User: The target is the PspA-associated domain-containing protein of Candidatus Nitrosocosmicus franklandus.

Target sequence: MNNEIEREFKTVRILGGGQFKIDLDTVKEINQIDNEMVSLLQNNENNETVKKEFDEKIRKIYDKINEKGIKIEFKEITASDIIIPGLDIDLKKARELFKGEGIIDDLY

Starting nanobody, numbered sequentially: EVQLVESGGGLVQPGGSLRLSCAASDYIFRNYALGWYRQAPGKGREFVAAINTSDITLYADSVKGRFTISRDNSKNTVYLQMNSLRAEDTAVYYCAALGGVLNPKDYWGQGTQVTVSS

Structure prediction before any mutation:
Amino acid sequence: MNNEIEREFKTVRILGGGQFKIDLDTVKEINQIDNEMVSLLQNNENNETVKKEFDEKIRKIYDKINEKGIKIEFKEITASDIIIPGLDIDLKKARELFKGEGIIDDLY
Amino acid sequence: EVQLVESGGGLVQPGGSLRLSCAASDYIFRNYALGWYRQAPGKGREFVAAINTSDITLYADSVKGRFTISRDNSKNTVYLQMNSLRAEDTAVYYCAALGGVLNPKDYWGQGTQVTVSS
């Protein structure tokens, strides 16, 4: 009985942390956190509180990937890659990355 | 302190079946996705299949429909059922537990040989 429905996955690359397959339900959870990070960074201040909250949210994304992802080594680039910055990214660079829709393409 | 031990390899004819086993320590079994990679002579290591602790499975396209990965929680063991074997499946098969972002350590077994030959 080979009738099992194939689960859809996205490829996530964590800079400095490897590549993972994550299922679409997990992508939706991460996208919610991504949207919160976009909103957080629109407040414009480079202060310790904003940086702390940003770091907490990026770590939540990491925790979700560790819980639900499957790390694999890829030999090929995929067009659907989600790229997540490493820890300790400064707020100036973070604001460049989390513009608009954030790090996850919300297309449809 | 942590080990992955493969077994079940052997010689089989094309179209035959084998079941590989990977016994893992309790810590690895509870905390890591477990998977299989294979390496044929003169080739790089390639992904075959994996299963995480939530029973989410992932297969390489070349093995979908022929190979099935599963877990037995009572034995801390992951199985790879390989059906409809082909000559191109010949390789050393490695069990692996690849670390995540928060736990960067990777663990590899020593491998078990699978040979598909008439």

Reply: All structures and effects of sequence changes here are computed predictions, not measurements.

User: The first trial makes L58D and L102K in the binder. L58 in CDR2 rests on target F9, K21, I70 and I72, and L102 in CDR3 on target Y62 and N66. Does binding go down?

Reply: Yes, predicted binding drops sharply, and no reliable pose emerges. Charges probably suit these largely hydrophobic contacts poorly. The starting design remains the running best.

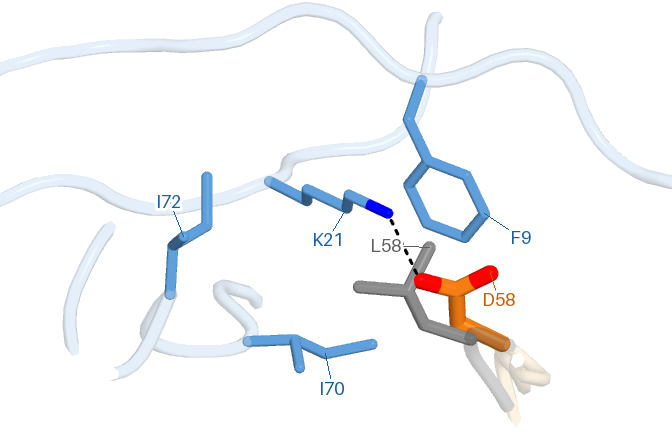
L58D beside target F9, K21, I70 and I72, with the old side chain gray, the new orange and target residues blue. Dashes in these pictures mark polar contacts in a single prediction; only those that persist from model to model count as bonds in the text.

User: In CDR3, L98 lies against target K71, and G100 grazes target F20 and N66. Do L98W and G100E leave binding better or worse?

Reply: Worse, by prediction. The binder's placement is uncertain, so neither bulk nor charge can be singled out.

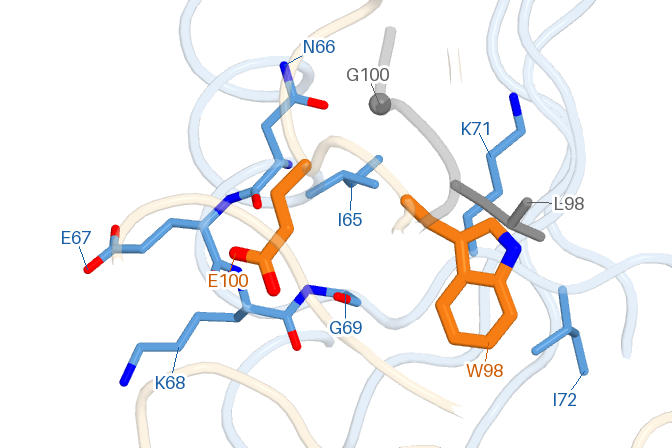
L98W and G100E overlaid on the earlier pose, near target N66 and K71.

User: Do L98I and G100A compromise recognition when joined by S54P, at a CDR2 serine that skims target K68?

Reply: Yes, modelled recognition is severely compromised. There is no dependable pose to explain why.

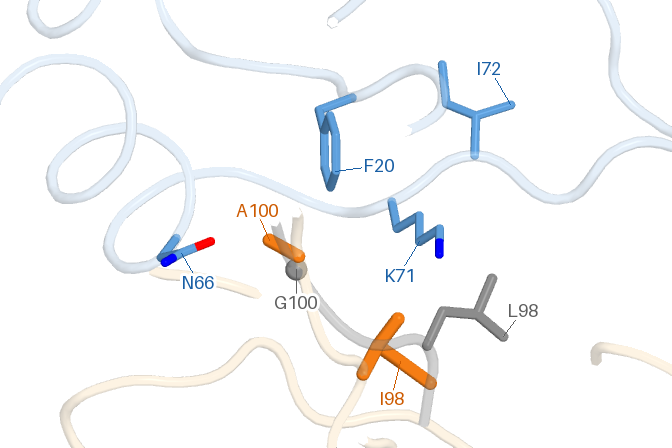
L98I and G100A near target F20, N66 and K71.

User: L34 in CDR1 and T53 in CDR2 make no steady target contact. Does binding get worse or better with L34M and T53R?

Reply: Better, the prediction suggests, and both enter the running best. M34 stays off the target, while R53 hydrogen-bonds to the backbone of target N66, plausibly anchoring CDR2. Contacts elsewhere shift too, so the credit is uncertain.

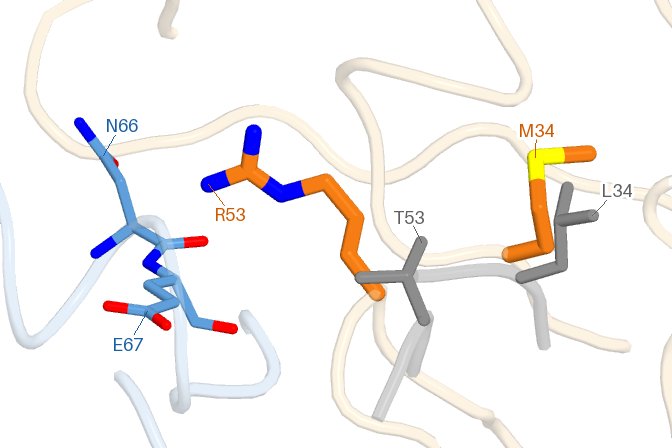
T53R and L34M, shown with target N66 and E67.

User: I56 touches target F9 and K68, L98 brushes target I70 and K71, and V101 nestles among target I14, F20, Y62, I65 and N66. What happens with I56T, L98S and V101G?

Reply: Binding is expected to fall steeply, with no trustworthy pose. All three replacements remove hydrophobic surface, a likely cause.

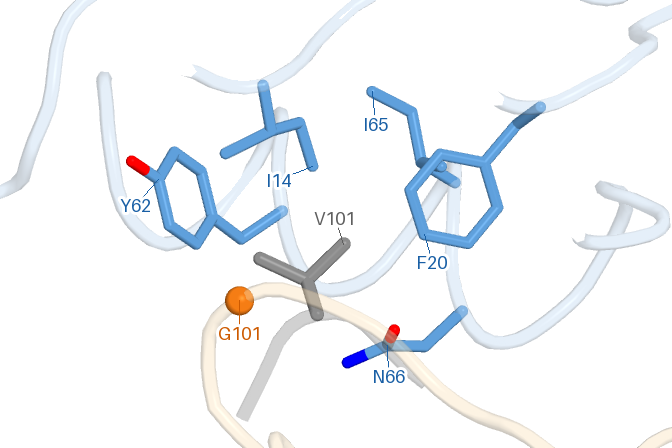
V101G among target I14, F20, Y62, I65 and N66.

User: A33 grazes target G69, N52 bonds to the backbone of target K68 and G69, and L102 meets target Y62. Is combining A33E, N52D and L102F an improvement or a liability?

Reply: A major predicted liability, leaving the pose unresolved. New carboxylates near backbone oxygens may be unfavorable, though the phenylalanine could also contribute.

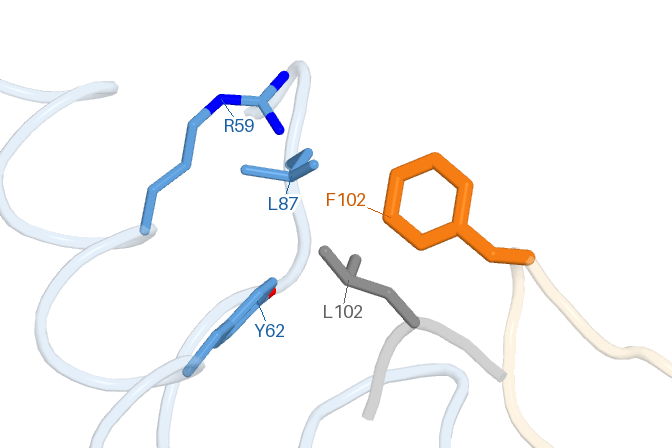
L102F overlaid on the earlier pose, near target R59, Y62 and L87.

User: V101R alone replaces the valine in the target's pocket around I14, F20 and Y62. Does binding decline?

Reply: Yes, computed binding declines greatly. No convincing pose forms, presumably because a long, charged side chain fits this hydrophobic pocket badly.

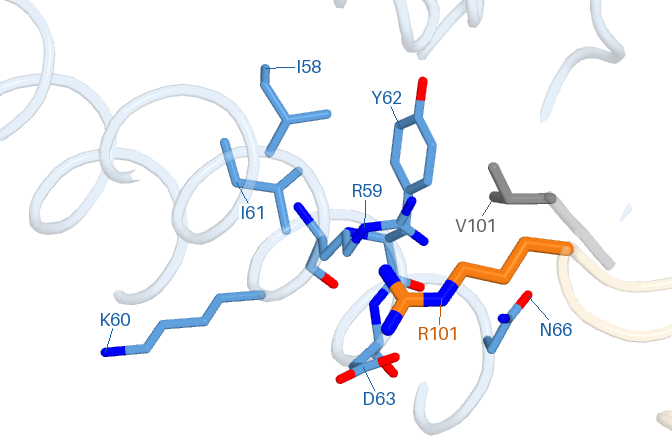
V101R overlaid on the earlier pose, near target R59, Y62 and N66.

User: L58 sits on target F9, K21 and I70. Does L58Y bind better or worse than the running best?

Reply: Worse, as modelled. Y58 keeps those partners and adds a hydrogen bond to the backbone of target K68, but binder I56 loses target F9. The ring may crowd its neighbor.

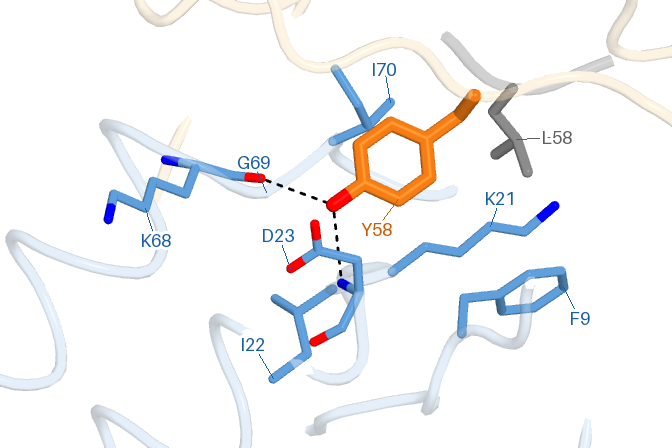
L58Y beside target F9, K21, K68 and I70.

User: R53 bonds to the backbone of target N66. Does R53G compromise recognition?

Reply: Yes, predicted recognition suffers. G53 has no steady contact, and the salt bridge from binder R45 to target E73 disappears. Arginine thus seems useful, although glycine may also loosen the loop.

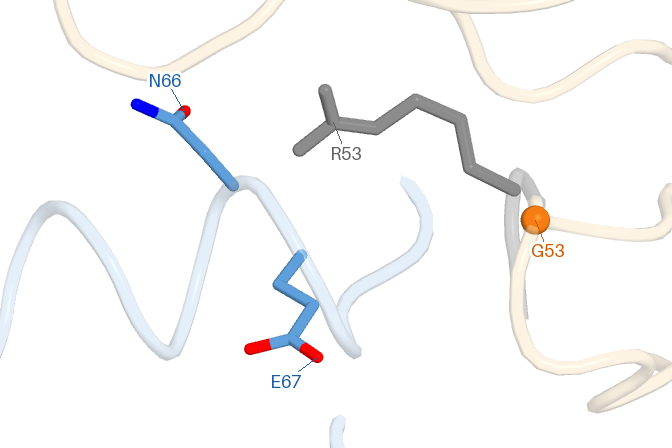
R53G near target N66 and E67.

User: G100 only skims target F20 and N66. Is binding worse or better with G100L?

Reply: Better in the prediction, so G100L joins the running best. L100 settles against target N66, while binder R53 loses its bond there. Added packing or a stiffer CDR3 may outweigh that loss.

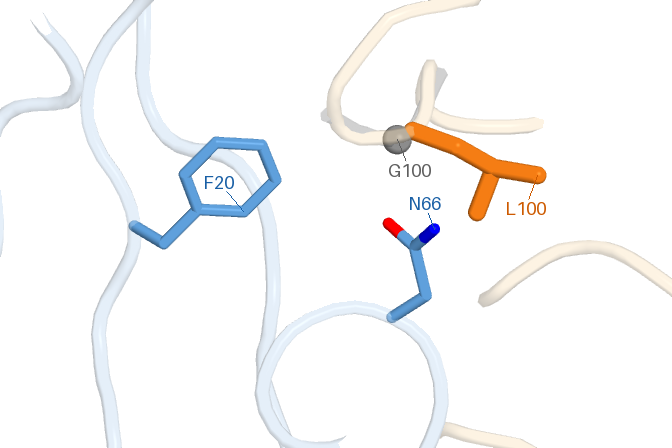
G100L beside target F20 and N66.

User: I56 contacts target F9 and K68; L58, target F9, K21 and I70; and L102, target Y62 and L87. What happens with I56L, L58V and L102I?

Reply: Expected binding plunges. L56 touches target R7, F9 and I70, but V58 loses target K21, I102 loses target L87, and binder N52 loses its bond to target G69. Shape apparently matters even among similar hydrophobic residues.

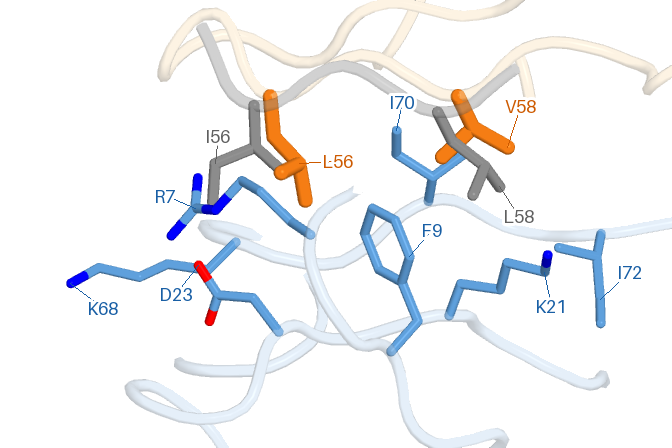
I56L and L58V near target R7, F9, K21 and I70.

User: V101 fills the target's I14, F20 and Y62 pocket. Does V101Y help, or is it a liability?

Reply: It is a large predicted liability. Y101 keeps the backbone bond to target N66 but lies against only target Y62 and L87, while binder L102 loses target Y62. The ring seems too big for the pocket.

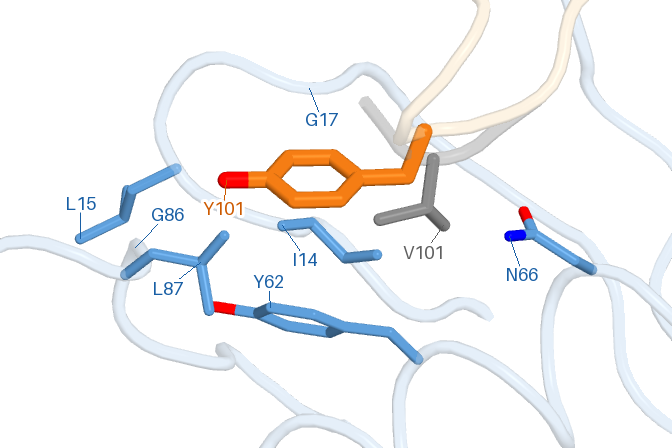
V101Y near target I14, Y62, N66 and L87.

User: A50 touches target I70, and L58 covers target F9, K21 and I70. D106 forms a salt bridge with target K71, close to the target's like-charged E73. Do A50G, L58S and D106G lower binding?

Reply: Yes, modelled binding is far lower, without a reliable pose. Lost packing around target I70 or the lost charge could be responsible.

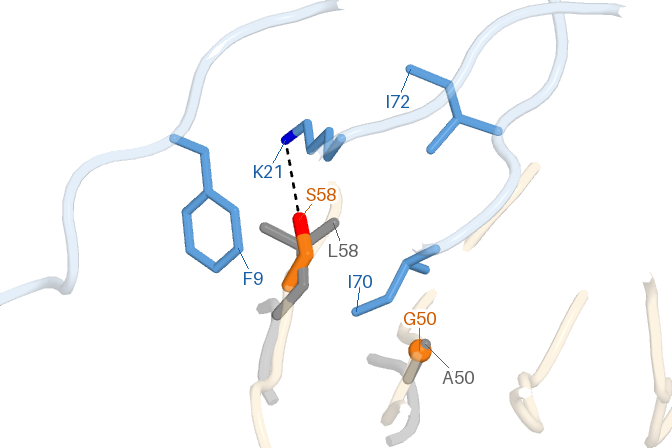
L58S and A50G near target F9, K21 and I70.

User: V101 occupies its pocket, and L102 leans on target Y62 and L87. Do V101L and L102G leave binding better or worse?

Reply: Worse, by prediction. L101 retains the pocket contacts and adds target G17, whereas G102 holds nothing steadily. Losing that side chain is a plausible cause, but V101L is not tested alone.

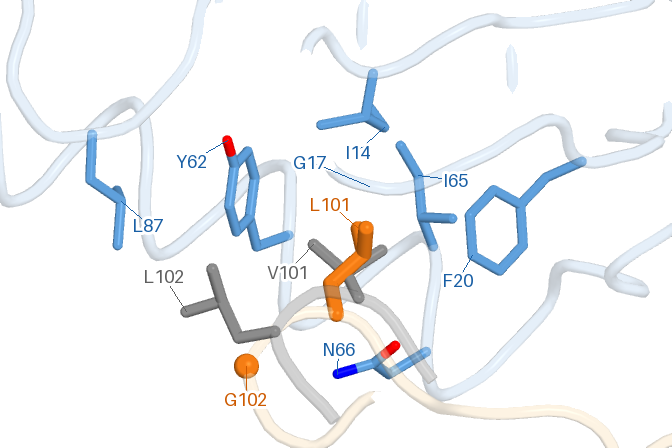
V101L and L102G near target G17, F20, Y62 and L87.

User: N52 touches target K68 and I70 and bonds to the target backbone at K68 and G69. S54 bonds to that backbone at E67, and K105 has no steady partner. Do N52S, S54A and K105E compromise recognition?

Reply: No, predicted recognition improves, and all three enter the running best. S52 and A54 rest against target K68, binder R53 and A54 form backbone-to-backbone bonds with target E67, and E105 stays free. Smaller side chains may let CDR2 lie closer, though no replacement is isolated.

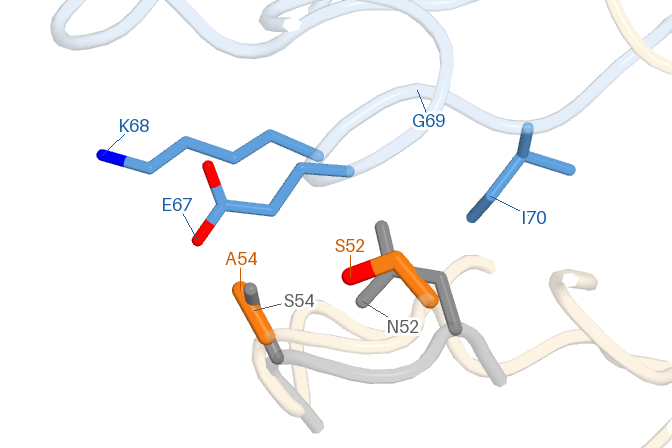
N52S and S54A beside target E67, K68, G69 and I70.

User: I56 now meets target F9, D23 and K68; L98, target K71 and E73; and L102, target Y62 and L87. Is binding worse or better with I56V, L98F and L102P?

Reply: Worse, as computed. V56 keeps only target F9, F98 shifts to target I70, and P102 loses steady contact. Binder V101 also sheds some packing, perhaps because proline reshapes the loop.

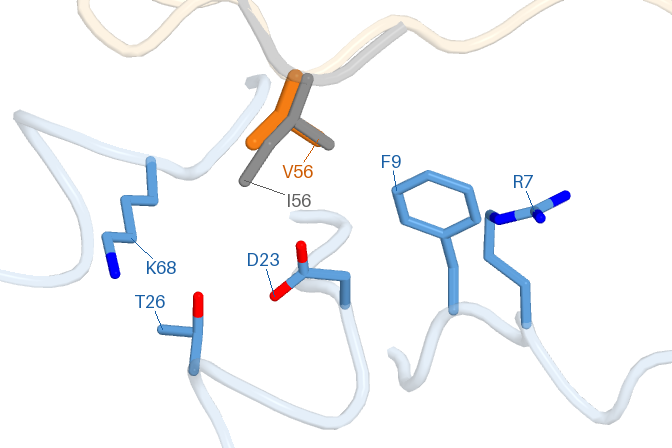
I56V near target F9, D23 and K68.

User: V101 still contacts target I14, F20, Y62, I65 and N66. What happens with V101F?

Reply: Binding is expected to go down. F101 lies against target G17, Y62 and L87, without the backbone bond to target N66. Like tyrosine, it appears too bulky for the pocket.

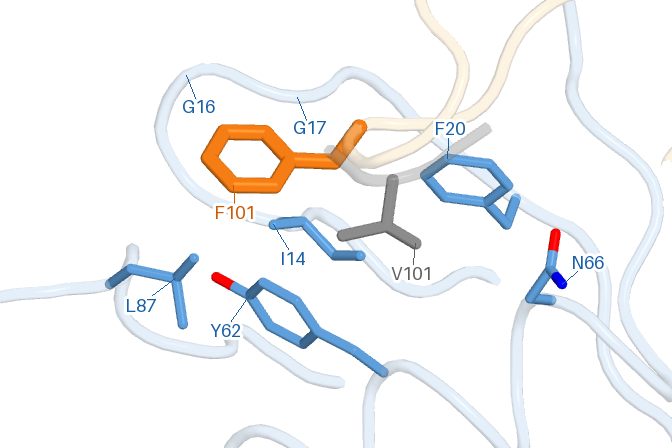
V101F near target G17, Y62, N66 and L87.

User: D106 now only brushes target K71. Is D106G an improvement or a liability?

Reply: Neither; predicted binding is about equal, and the running best keeps D106. G106 makes no steady contact, and gains and losses elsewhere may cancel. This hints that A50G or L58S drove the earlier drop, although D106 had a salt bridge in that background.

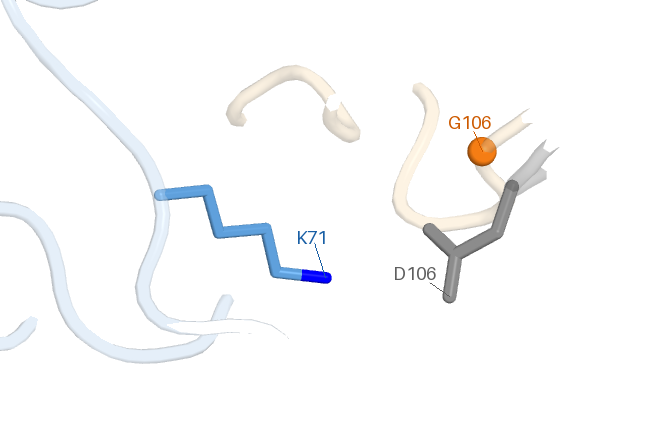
D106G near target K71.

User: I56 rests on target F9, D23 and K68, and G99 grazes target F20 and K71. Does binding fall with I56W and G99W?

Reply: Yes, computed binding falls heavily, with no credible pose. One or both sites probably lack room for tryptophan.

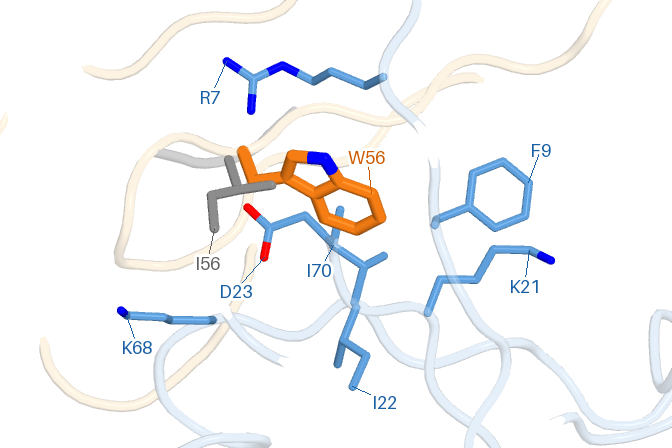
I56W near target F9, D23 and K68.

User: Which design is best overall?

Reply: The one carrying L34M, N52S, T53R, S54A, G100L and K105E. Its predicted binding is far better than the starting design's, with moderate confidence in the interface.

Its sequence: EVQLVESGGGLVQPGGSLRLSCAASDYIFRNYAMGWYRQAPGKGREFVAAISRADITLYADSVKGRFTISRDNSKNTVYLQMNSLRAEDTAVYYCAALGLVLNPEDYWGQGTQVTVSS

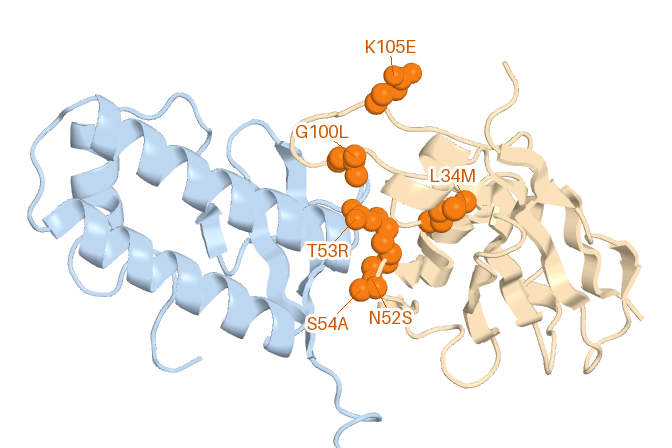
The final complex, with the target pale blue, the binder pale orange and changed side chains as orange spheres.

User: What does this target want from a binder?

Reply: The predictions favor a compact hydrophobic residue at binder position 101, where valine fits among target I14, F20, Y62, I65 and N66. Flanking leucines extend the contact, L100 to target N66 and L102 to target Y62 and L87. A second patch, around target F9 and I70, suits binder A50, I56 and L58.

Along target E67 and K68, the favored CDR2 has small residues at 52 and 54 around R53, with hydrogen bonds between the backbones. Binder L98 and framework Y37, R45 and W108 gather at target E73, with R45 supplying the opposite charge.

The predictions argue against arginine or aromatic rings at binder position 101, tyrosine at 58 and glycine at 53. Shrinking 56, 58 or 102, or placing charges at 58 and 102, also looks unfavorable, though that evidence comes only from combined replacements.